Scientist: The target is the DNA repair protein RecO from Streptococcus: MQKTLELMEQGLDYEVLTNIFEIQILSRFGVSLNFHECRFCHRVGLPFDFSFTYSGVLCPEHYDKDERRSHLEPNIPYLLDQFQAVQFSELETISLKSELKKQLRKVIDQIYEEYVGIHLKSKKFIDSLGDWGEILKNKESK

The starting design is a 65-residue minibinder: SNEELELYAEALYYVLRVFFGPNADIEVEIDDDDNIIGYVYDYDTGDFYRFEFDSDGDSSLERRQ

Structure prediction before any mutation:
């Protein structure tokens, strides 16, 4: 009960919710990315980096398989893995540092550019949520 | 697809809950034309909103008194 009230009153950052949506809808575009286990050795729970070439994550022993790997802070592939698996109804309050949110925005944009290209419907949806957020910030005006 | 629309509608509901907080009625539904439509009644301000996302992703949010 207390955690539920904190989530609703504090709210998840809507930017984090849009990132989760962006990751989860990828399968509807025919994009299957593996954030959970190393592409080459299938080990889990390691400091991964993302490889666009291999559409998945690389563990430290296999970073050298892709000279053009993303060089992400390992928290970023970890968060992408969590976003892929989570259900919205089960979310708890998540506080992300602005540096992590910037990195998420950047890598998700790159994922869309590389694998999806232009998908106007989902882009319009995300843009609309941002626009609505700005409109609603002014709801206390007279 | 139906599953795609359900993901849009689910994401929208939770984003609206973040925007409006716990003291609001939020209804989100998918109509027969694959539009996502609904309303928010904000008990904190007394404001009423109608919203729509059509099948092409065009949207509206309309505040009503």
């Amino acid at each position: 009960m207390q955690k539920t009230l904190e989530l609703m009153e504090q709210g998840l950052d809507y930017e984090v919710l849009t990132n989760i949506f962006e990751i989860q809808i990828l399968s509807r575009f025919g994009v299957s990315l593996n954030f959970h286990e190393c592409r080459f050795c299938h080990r889990v729970g390691l400091p991964f980096d993302f490889s666009f070439t291999y559409s998945g994550v690389l563990c430290p022993e296999h970073y050298d398989k892709d000279e053009r790997r993303s060089h992400l802070e390992p928290n970023i592939p970890y968060l992408l893995d969590q976003f892929q698996a989570v259900q919205f109804s089960e979310l708890e309050t998540i506080s992300l540092k602005s540096e992590l949110k910037k990195q998420l925005r950047k890598v998700i944009d790159q994922i869309y550019e590389e694998y999806v290209g232009i998908h106007l419907k989902s882009k319009k949806f995300i843009d609309s949520l941002g626009d609505w957020g700005e409109i609603l910030k002014n709801k206390e005006s007279k | 697809s139906n599953e795609e629309l359900e993901l849009y509608a689910e994401a929208l509901y939770y984003v609206l809950r973040v925007f409006f907080g716990p003291n609001a009625d939020i209804e989100v539904e998918i109509d027969d034309d694959d539009n996502i439509i609904g309303y928010v009644y904000d008990y904190d301000t007394g404001d009423f909103y109608r919203f729509e996302f059509d099948s092409d992703g065009d949207s509206s949010l309309e505040r009503r008194q």

Where do they meet?

Colleague: The binder's first helix lies along a largely hydrophobic surface that includes the target's Phe21, Ile25, Phe125, Trp132 and Leu136. The binder's strands also reach the last three. Every structure and binding outcome here is predicted, not measured.

Scientist: The first mutant has methionine in place of Tyr8, serine in place of both Glu10 and Asp54, and threonine in place of Phe19. On the target, Tyr8 hydrogen-bonds to Ser122's backbone, Glu10 touches Phe88, Asp54 grazes Lys121, and Phe19 meets Trp132. Where does it stand against the start?

Colleague: Far behind in predicted binding, with no reliable pose. Losing two aromatic rings may matter, but the changes can't be separated.

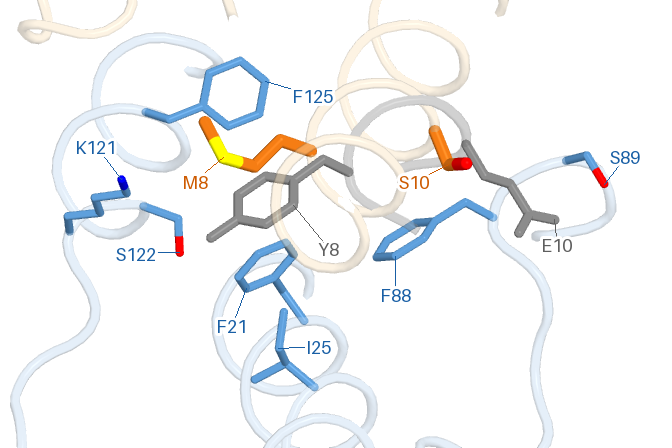
Methionine and serine in place of Tyr8 and Glu10 near target Phe21, Phe88 and Phe125, with old side chains gray, new ones orange and target residues blue. Here and below, any dashes link polar atoms that lie close in one sampled model; the text goes by what most predictions agree on, which may be fewer bonds.

Scientist: Does histidine in place of Leu7, which rests against target Phe21, Gln24 and Ile25, impair binding?

Colleague: Yes, predicted binding is badly impaired, and no clear placement emerges. A polar ring probably suits that greasy patch poorly.

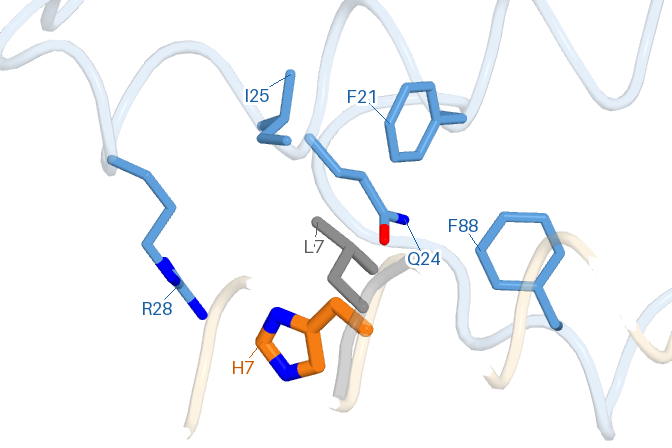
Histidine in place of Leu7, overlaid on the earlier pose near target Phe21, Gln24 and Ile25.

Scientist: Binder Glu3 only brushes target Arg28. Does tryptophan in its place help or hurt?

Colleague: It helps in the prediction, giving the best design so far. Trp3 lies against target Ile25, Ser27 and Arg28, and binder Glu4 gains a salt bridge to that arginine. The broad ring likely covers surface that glutamate leaves unused.

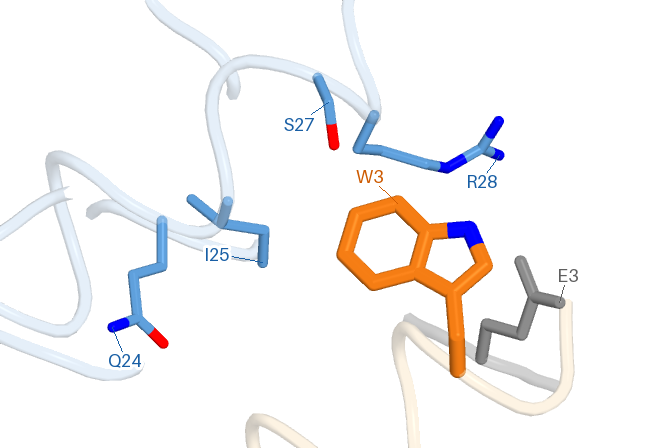
Tryptophan in place of Glu3, with target Ile25, Ser27 and Arg28.

Scientist: Keeping Trp3, take glycine in place of Glu4, glutamine for Glu10, glutamate for Tyr14 and methionine for Glu52. On the target, Glu4 pairs with Arg28, the next two touch Phe88, and Glu52 skims Trp132. Does stronger binding result?

Colleague: No, computed binding weakens sharply, without a dependable pose. Glycine may loosen the helix while removing the salt bridge, and position 14 trades a ring for a charge, but neither is isolated.

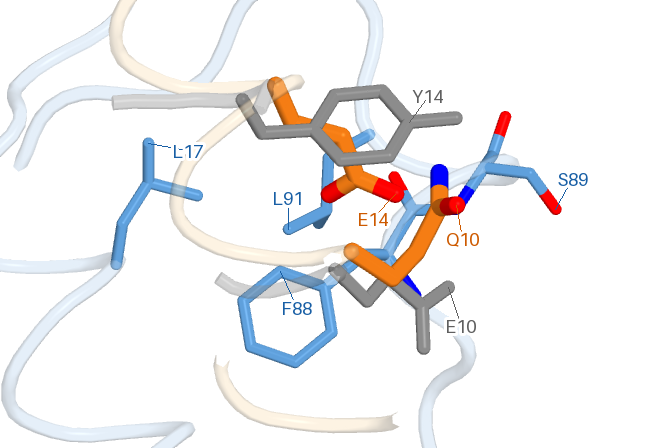
Glutamate and glutamine in place of Tyr14 and Glu10, overlaid on the earlier pose near target Phe88 and Ser89.

Scientist: Binder Ser59 hydrogen-bonds to target Ser128 and touches Trp132, while binder Arg63 has no steady partner. Do isoleucine in place of Ser59 and lysine in place of Arg63 make a weaker binder?

Colleague: Yes, a much weaker one is predicted, and its position is uncertain. Isoleucine cannot make serine's hydrogen bond, so it is the likelier cause.

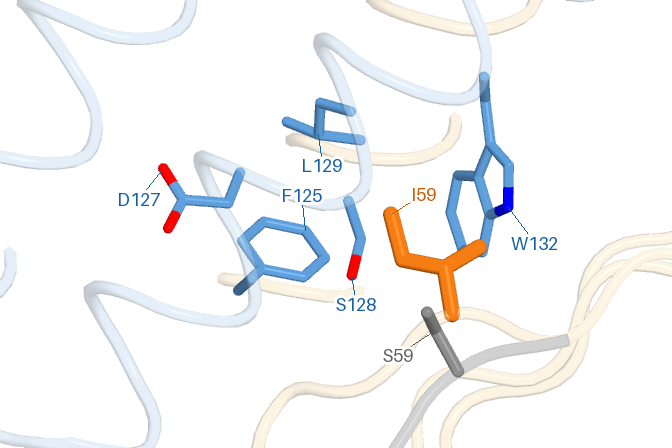
Isoleucine in place of Ser59, overlaid on the earlier pose near target Ser128 and Trp132.

Scientist: Binder Phe19 sits among target Tyr14, Trp132, Gly133 and Leu136. Does tryptophan in its place render the binder less effective?

Colleague: Yes, far less effective as modelled. The ring exchanges target Tyr14 for Leu129, while binder Trp3 and Glu4 lose contacts at the helix's other end. In this sequence, the extra bulk may disturb how the helix sits.

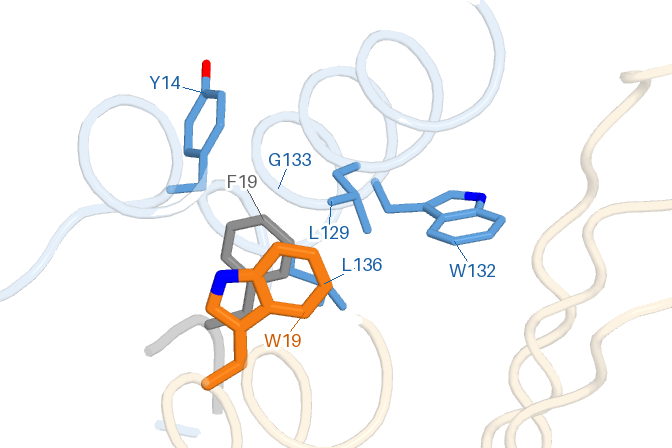
Tryptophan in place of Phe19, with target Tyr14, Leu129, Trp132 and Leu136.

Scientist: Consider valine in place of both Ala11, which touches target Phe21, Phe88 and Phe125, and Ile36, which has no lasting contact. Where does that stand against the best design so far?

Colleague: Ahead in predicted binding, so both valines carry forward. Val11 meets target Leu17, Phe21 and Phe125. The pose shifts, taking binder Trp3 from target Ile25 and Ser27 to Phe29, and binder Glu4 to target Ile118 and Leu120. Valine plausibly fills the space at 11 better, though position 36 could contribute.

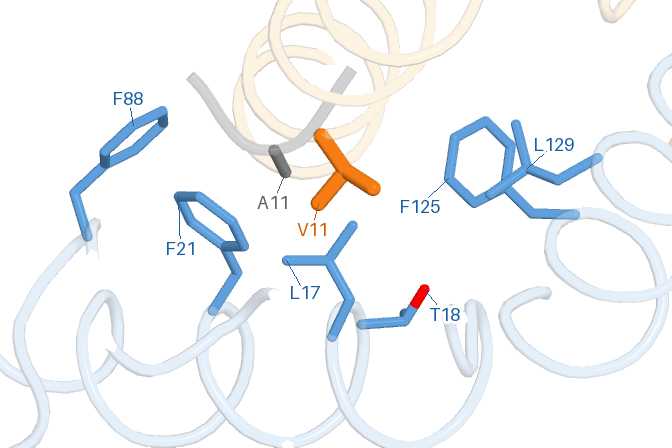
Valine in place of Ala11, with target Leu17, Phe21 and Phe125.

Scientist: Binder Leu12 touches target Trp132, and binder Val15 touches target Tyr14 and Leu129. Do aspartate in place of Leu12 and phenylalanine in place of Val15 impair binding?

Colleague: Yes, severely, according to the prediction, which settles on no pose. Burying a charge and crowding a small residue's space are both plausible causes.

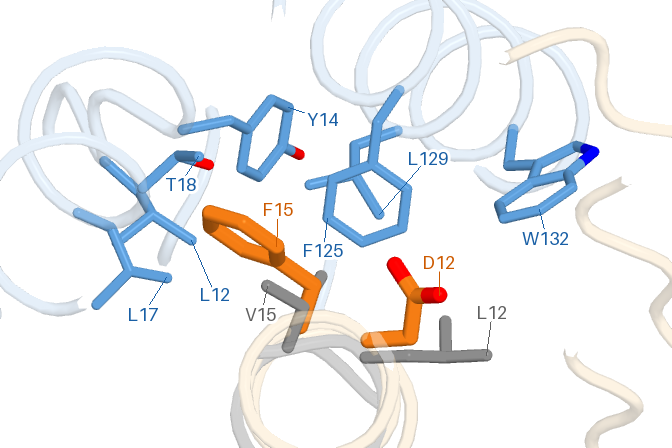
Phenylalanine and aspartate in place of Val15 and Leu12, overlaid on the earlier pose near target Leu129 and Trp132.

Scientist: Binder Tyr8 now hydrogen-bonds to the backbone of target Lys121 and Ser122 and leans on Phe125. Does tryptophan in its place help or hurt?

Colleague: It hurts predicted binding greatly. Of those partners, Trp8 keeps only Phe125. A larger ring apparently cannot substitute for tyrosine's well-placed hydroxyl.

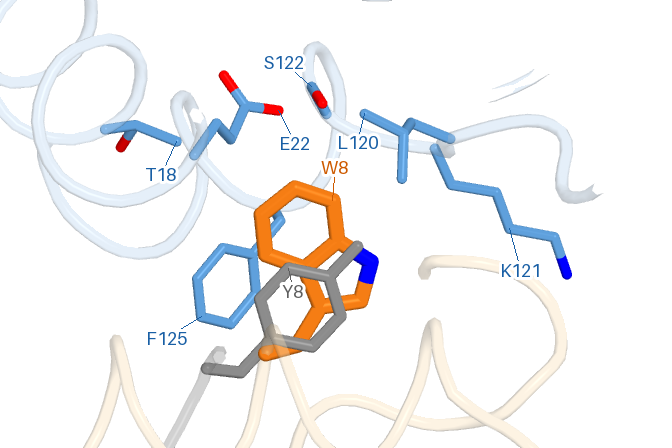
Tryptophan in place of Tyr8, with target Lys121, Ser122 and Phe125.

Scientist: Binder Tyr14 contacts target Leu17, Phe21 and Leu91, and binder Phe51 contacts target Trp132 and Leu136. Do alanine in place of Tyr14 and arginine in place of Phe51 strengthen binding?

Colleague: No, it is expected to weaken greatly, and no trustworthy pose appears. Alanine probably leaves a gap, while arginine brings charge to a hydrophobic patch. Either could be responsible.

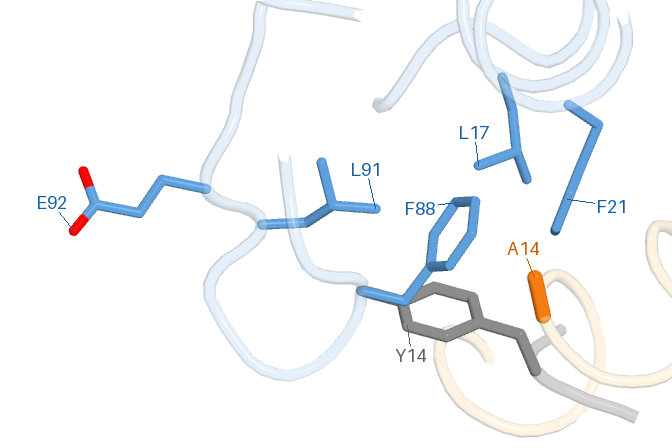
Alanine in place of Tyr14, with target Leu17, Phe21 and Leu91.

Scientist: What about methionine alone in place of Tyr8, the partner of target Lys121, Ser122 and Phe125? Is that a weaker binder?

Colleague: Yes, far weaker by prediction. Methionine touches all three but makes neither backbone hydrogen bond, which suggests that packing alone is insufficient here.

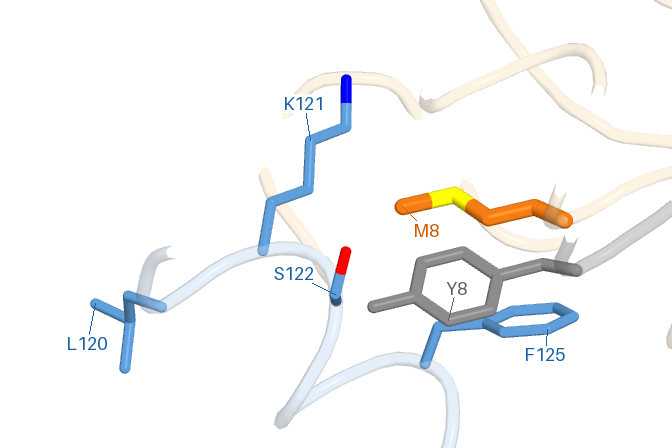
Methionine in place of Tyr8, with target Lys121, Ser122 and Phe125.

Scientist: Take phenylalanine in place of Tyr14, tyrosine for Glu52, and methionine for both Phe19 and Leu61. Binder Tyr14 meets target Leu17, Phe21 and Leu91. The others touch target Trp132, Glu52 only faintly. Is this mutant less effective?

Colleague: Yes, much less effective in the model. Phe14 swaps target Leu91 for Phe88, Tyr52 stays peripheral, and both methionines lose target Trp132. Uncovering that ring may be costly, though no change is tested alone.

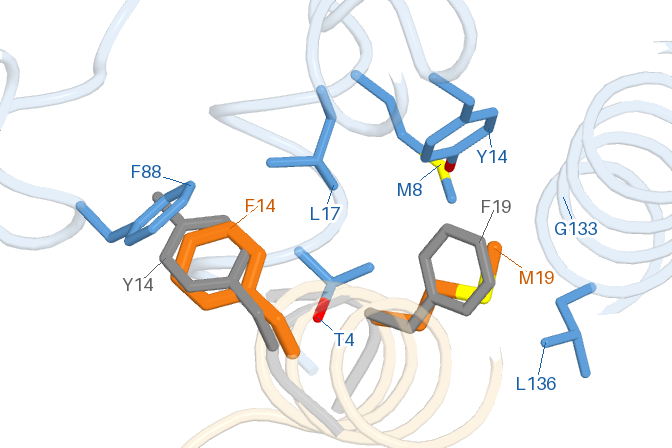
Methionine and phenylalanine in place of Phe19 and Tyr14, with target Met8, Leu17, Phe88 and Leu136.

Scientist: Another mutant has glutamate in place of Trp3, leucine for both Tyr8 and Val11, and arginine for Glu52. On the target, Trp3 meets Arg28 and Phe29, Tyr8 and Val11 share Phe125, and Glu52 grazes Trp132. Where does it stand?

Colleague: Far behind the best design so far in computed binding, with no convincing placement. Removing Trp3's ring and Tyr8's hydrogen bonds could explain that, so it says little about leucine at 11.

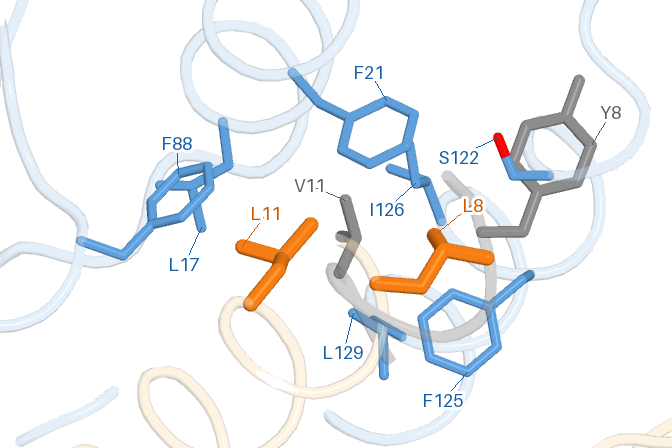
Leucine in place of both Val11 and Tyr8, with target Phe21, Ser122 and Phe125.

Scientist: Now take methionine in place of Tyr14, glutamine for Val18, tryptophan for Phe19 and valine for Glu52. Their target partners include Phe21, Leu12, Leu136 and, faintly, Trp132, respectively. Is binding impaired?

Colleague: No, predicted binding improves, and all four changes carry forward. Met14 keeps target Leu17 and Phe21, while Trp19 spans target Met8, Leu129, Trp132, Gly133 and Leu136. Gln18 and Val52 make only glancing contact. Since tryptophan alone at 19 fares badly, the accompanying changes may let it fit.

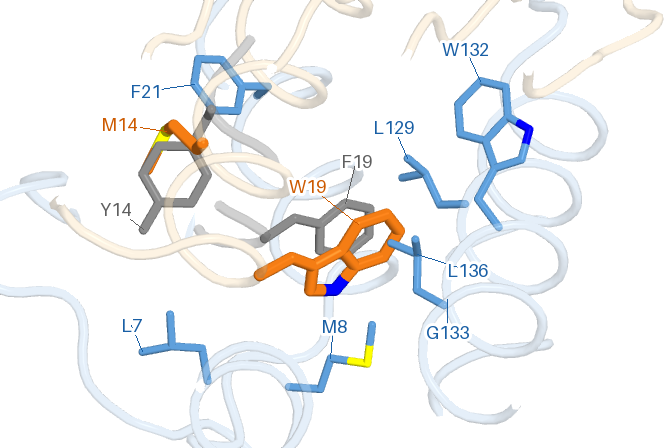
Tryptophan and methionine in place of Phe19 and Tyr14, with target Met8, Phe21, Trp132 and Leu136.

Scientist: Does asparagine in place of that Trp19, which stretches from target Met8 to Leu136, bring stronger binding?

Colleague: No, modelled binding weakens. Asn19 retains only target Leu136, and binder Ser60 loses a backbone hydrogen bond to target Trp132. A small polar side chain probably leaves this hydrophobic space underfilled.

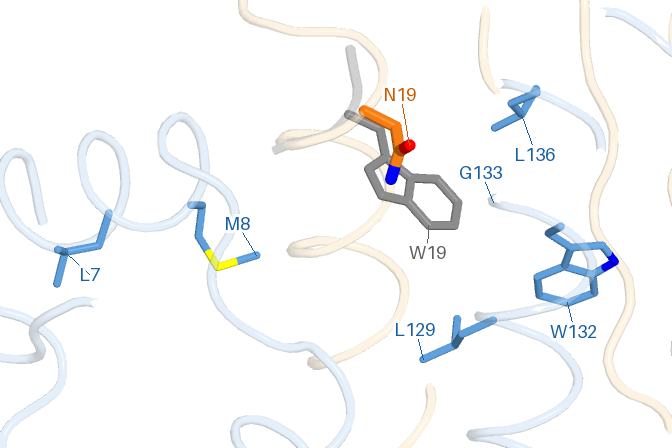
Asparagine in place of Trp19, with target Met8, Trp132 and Leu136.

Scientist: Binder Leu12 touches target Trp132, and binder Arg63 now lies near the like charges of target Lys139 and Lys142. Do tryptophan in place of Leu12 and lysine in place of Arg63 make a weaker binder?

Colleague: Yes, the prediction is much weaker. Trp12 adds target Phe125 and Leu129, Lys63 stays beside target Lys139, and binder Phe51 loses target Leu136. Crowding is possible, but the contacts don't clearly explain so large a drop.

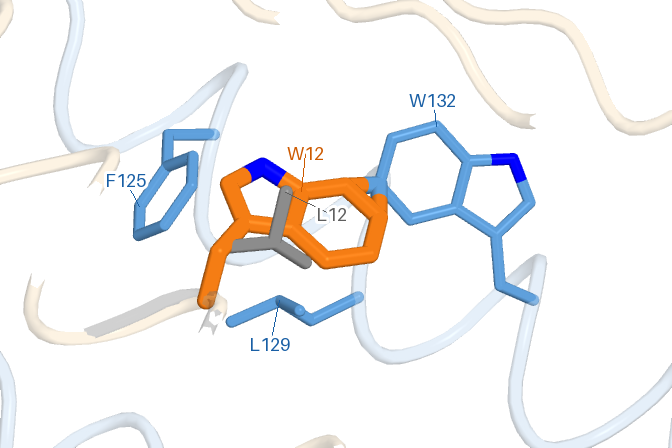
Tryptophan in place of Leu12, with target Phe125, Leu129 and Trp132.

Scientist: Consider isoleucine in place of Ser1, phenylalanine for Trp3, methionine for Tyr8 and tryptophan for Arg63. Ser1 has no stable contact, while the others meet target Arg28 and Phe29, the Lys121 and Ser122 backbone, and Lys139, respectively. Is the binder less effective?

Colleague: Yes, far less effective as computed. Ile1 remains free, Phe3 misses target Phe29, Trp63 only skims the surface, and Met8 lacks the hydrogen bonds. That last loss may suffice, given how methionine fares alone.

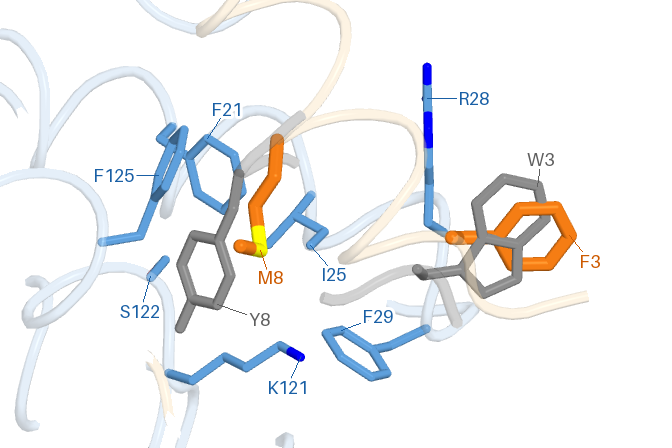
Methionine and phenylalanine in place of Tyr8 and Trp3, with target Arg28, Phe29, Lys121 and Phe125.

Scientist: Does valine in place of Tyr8, with its bonds to target Lys121 and Ser122, help or hurt?

Colleague: It hurts badly in the prediction. Val8 touches only target Phe125, and binder Glu4 also loses its hydrogen bond to target Lys121. Valine seems too short, and it has no hydroxyl.

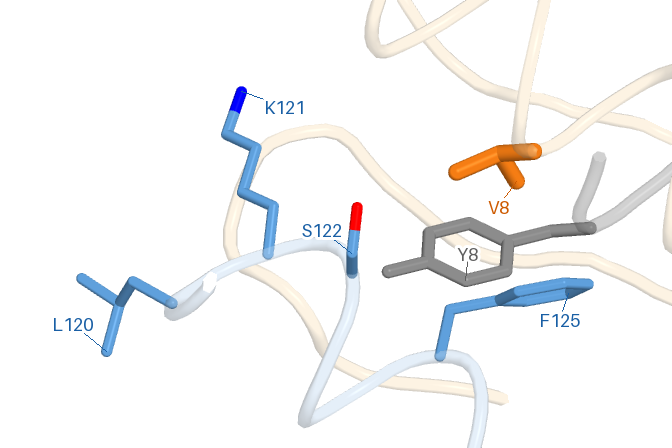
Valine in place of Tyr8, with target Lys121, Ser122 and Phe125.

Scientist: Which design is best overall?

Colleague: The one carrying Trp3, Val11, Met14, Gln18, Trp19, Val36 and Val52, predicted to bind far better than the start: SNWELELYAEVLYMVLRQWFGPNADIEVEIDDDDNVIGYVYDYDTGDFYRFVFDSDGDSSLERRQ

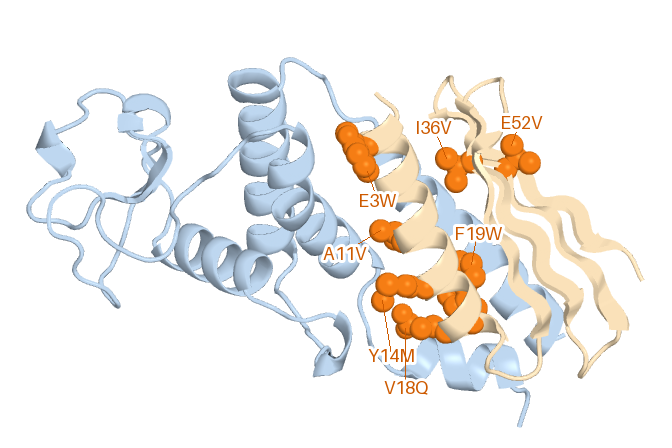
The final complex, with the target pale blue, the binder pale orange and side chains that differ from the start as orange spheres.

Scientist: So what does this target want from a binder?

Colleague: The predictions favor a hydrophobic helix face anchored by Tyr8, which both packs against target Phe125 and hydrogen-bonds to the backbone of Lys121 and Ser122. Along that helix they favor tryptophan at 3 beside target Arg28 and Phe29, leucine at 7 and 12, and valine at 11 and 15. Position 19 suits a large aromatic, with tryptophan favored only alongside Met14, Gln18 and Val52. From the strands, binder Phe51 and Leu61 cover target Trp132, and binder Ser59 hydrogen-bonds to target Ser128.

The predictions disfavor replacing Tyr8, or putting polar residues such as histidine at 7 or asparagine at 19. Less certainly, because the changes come in groups, they disfavor charge at 12, 14 or 51, extra bulk at 12 or 15, and losing the hydroxyl at 59.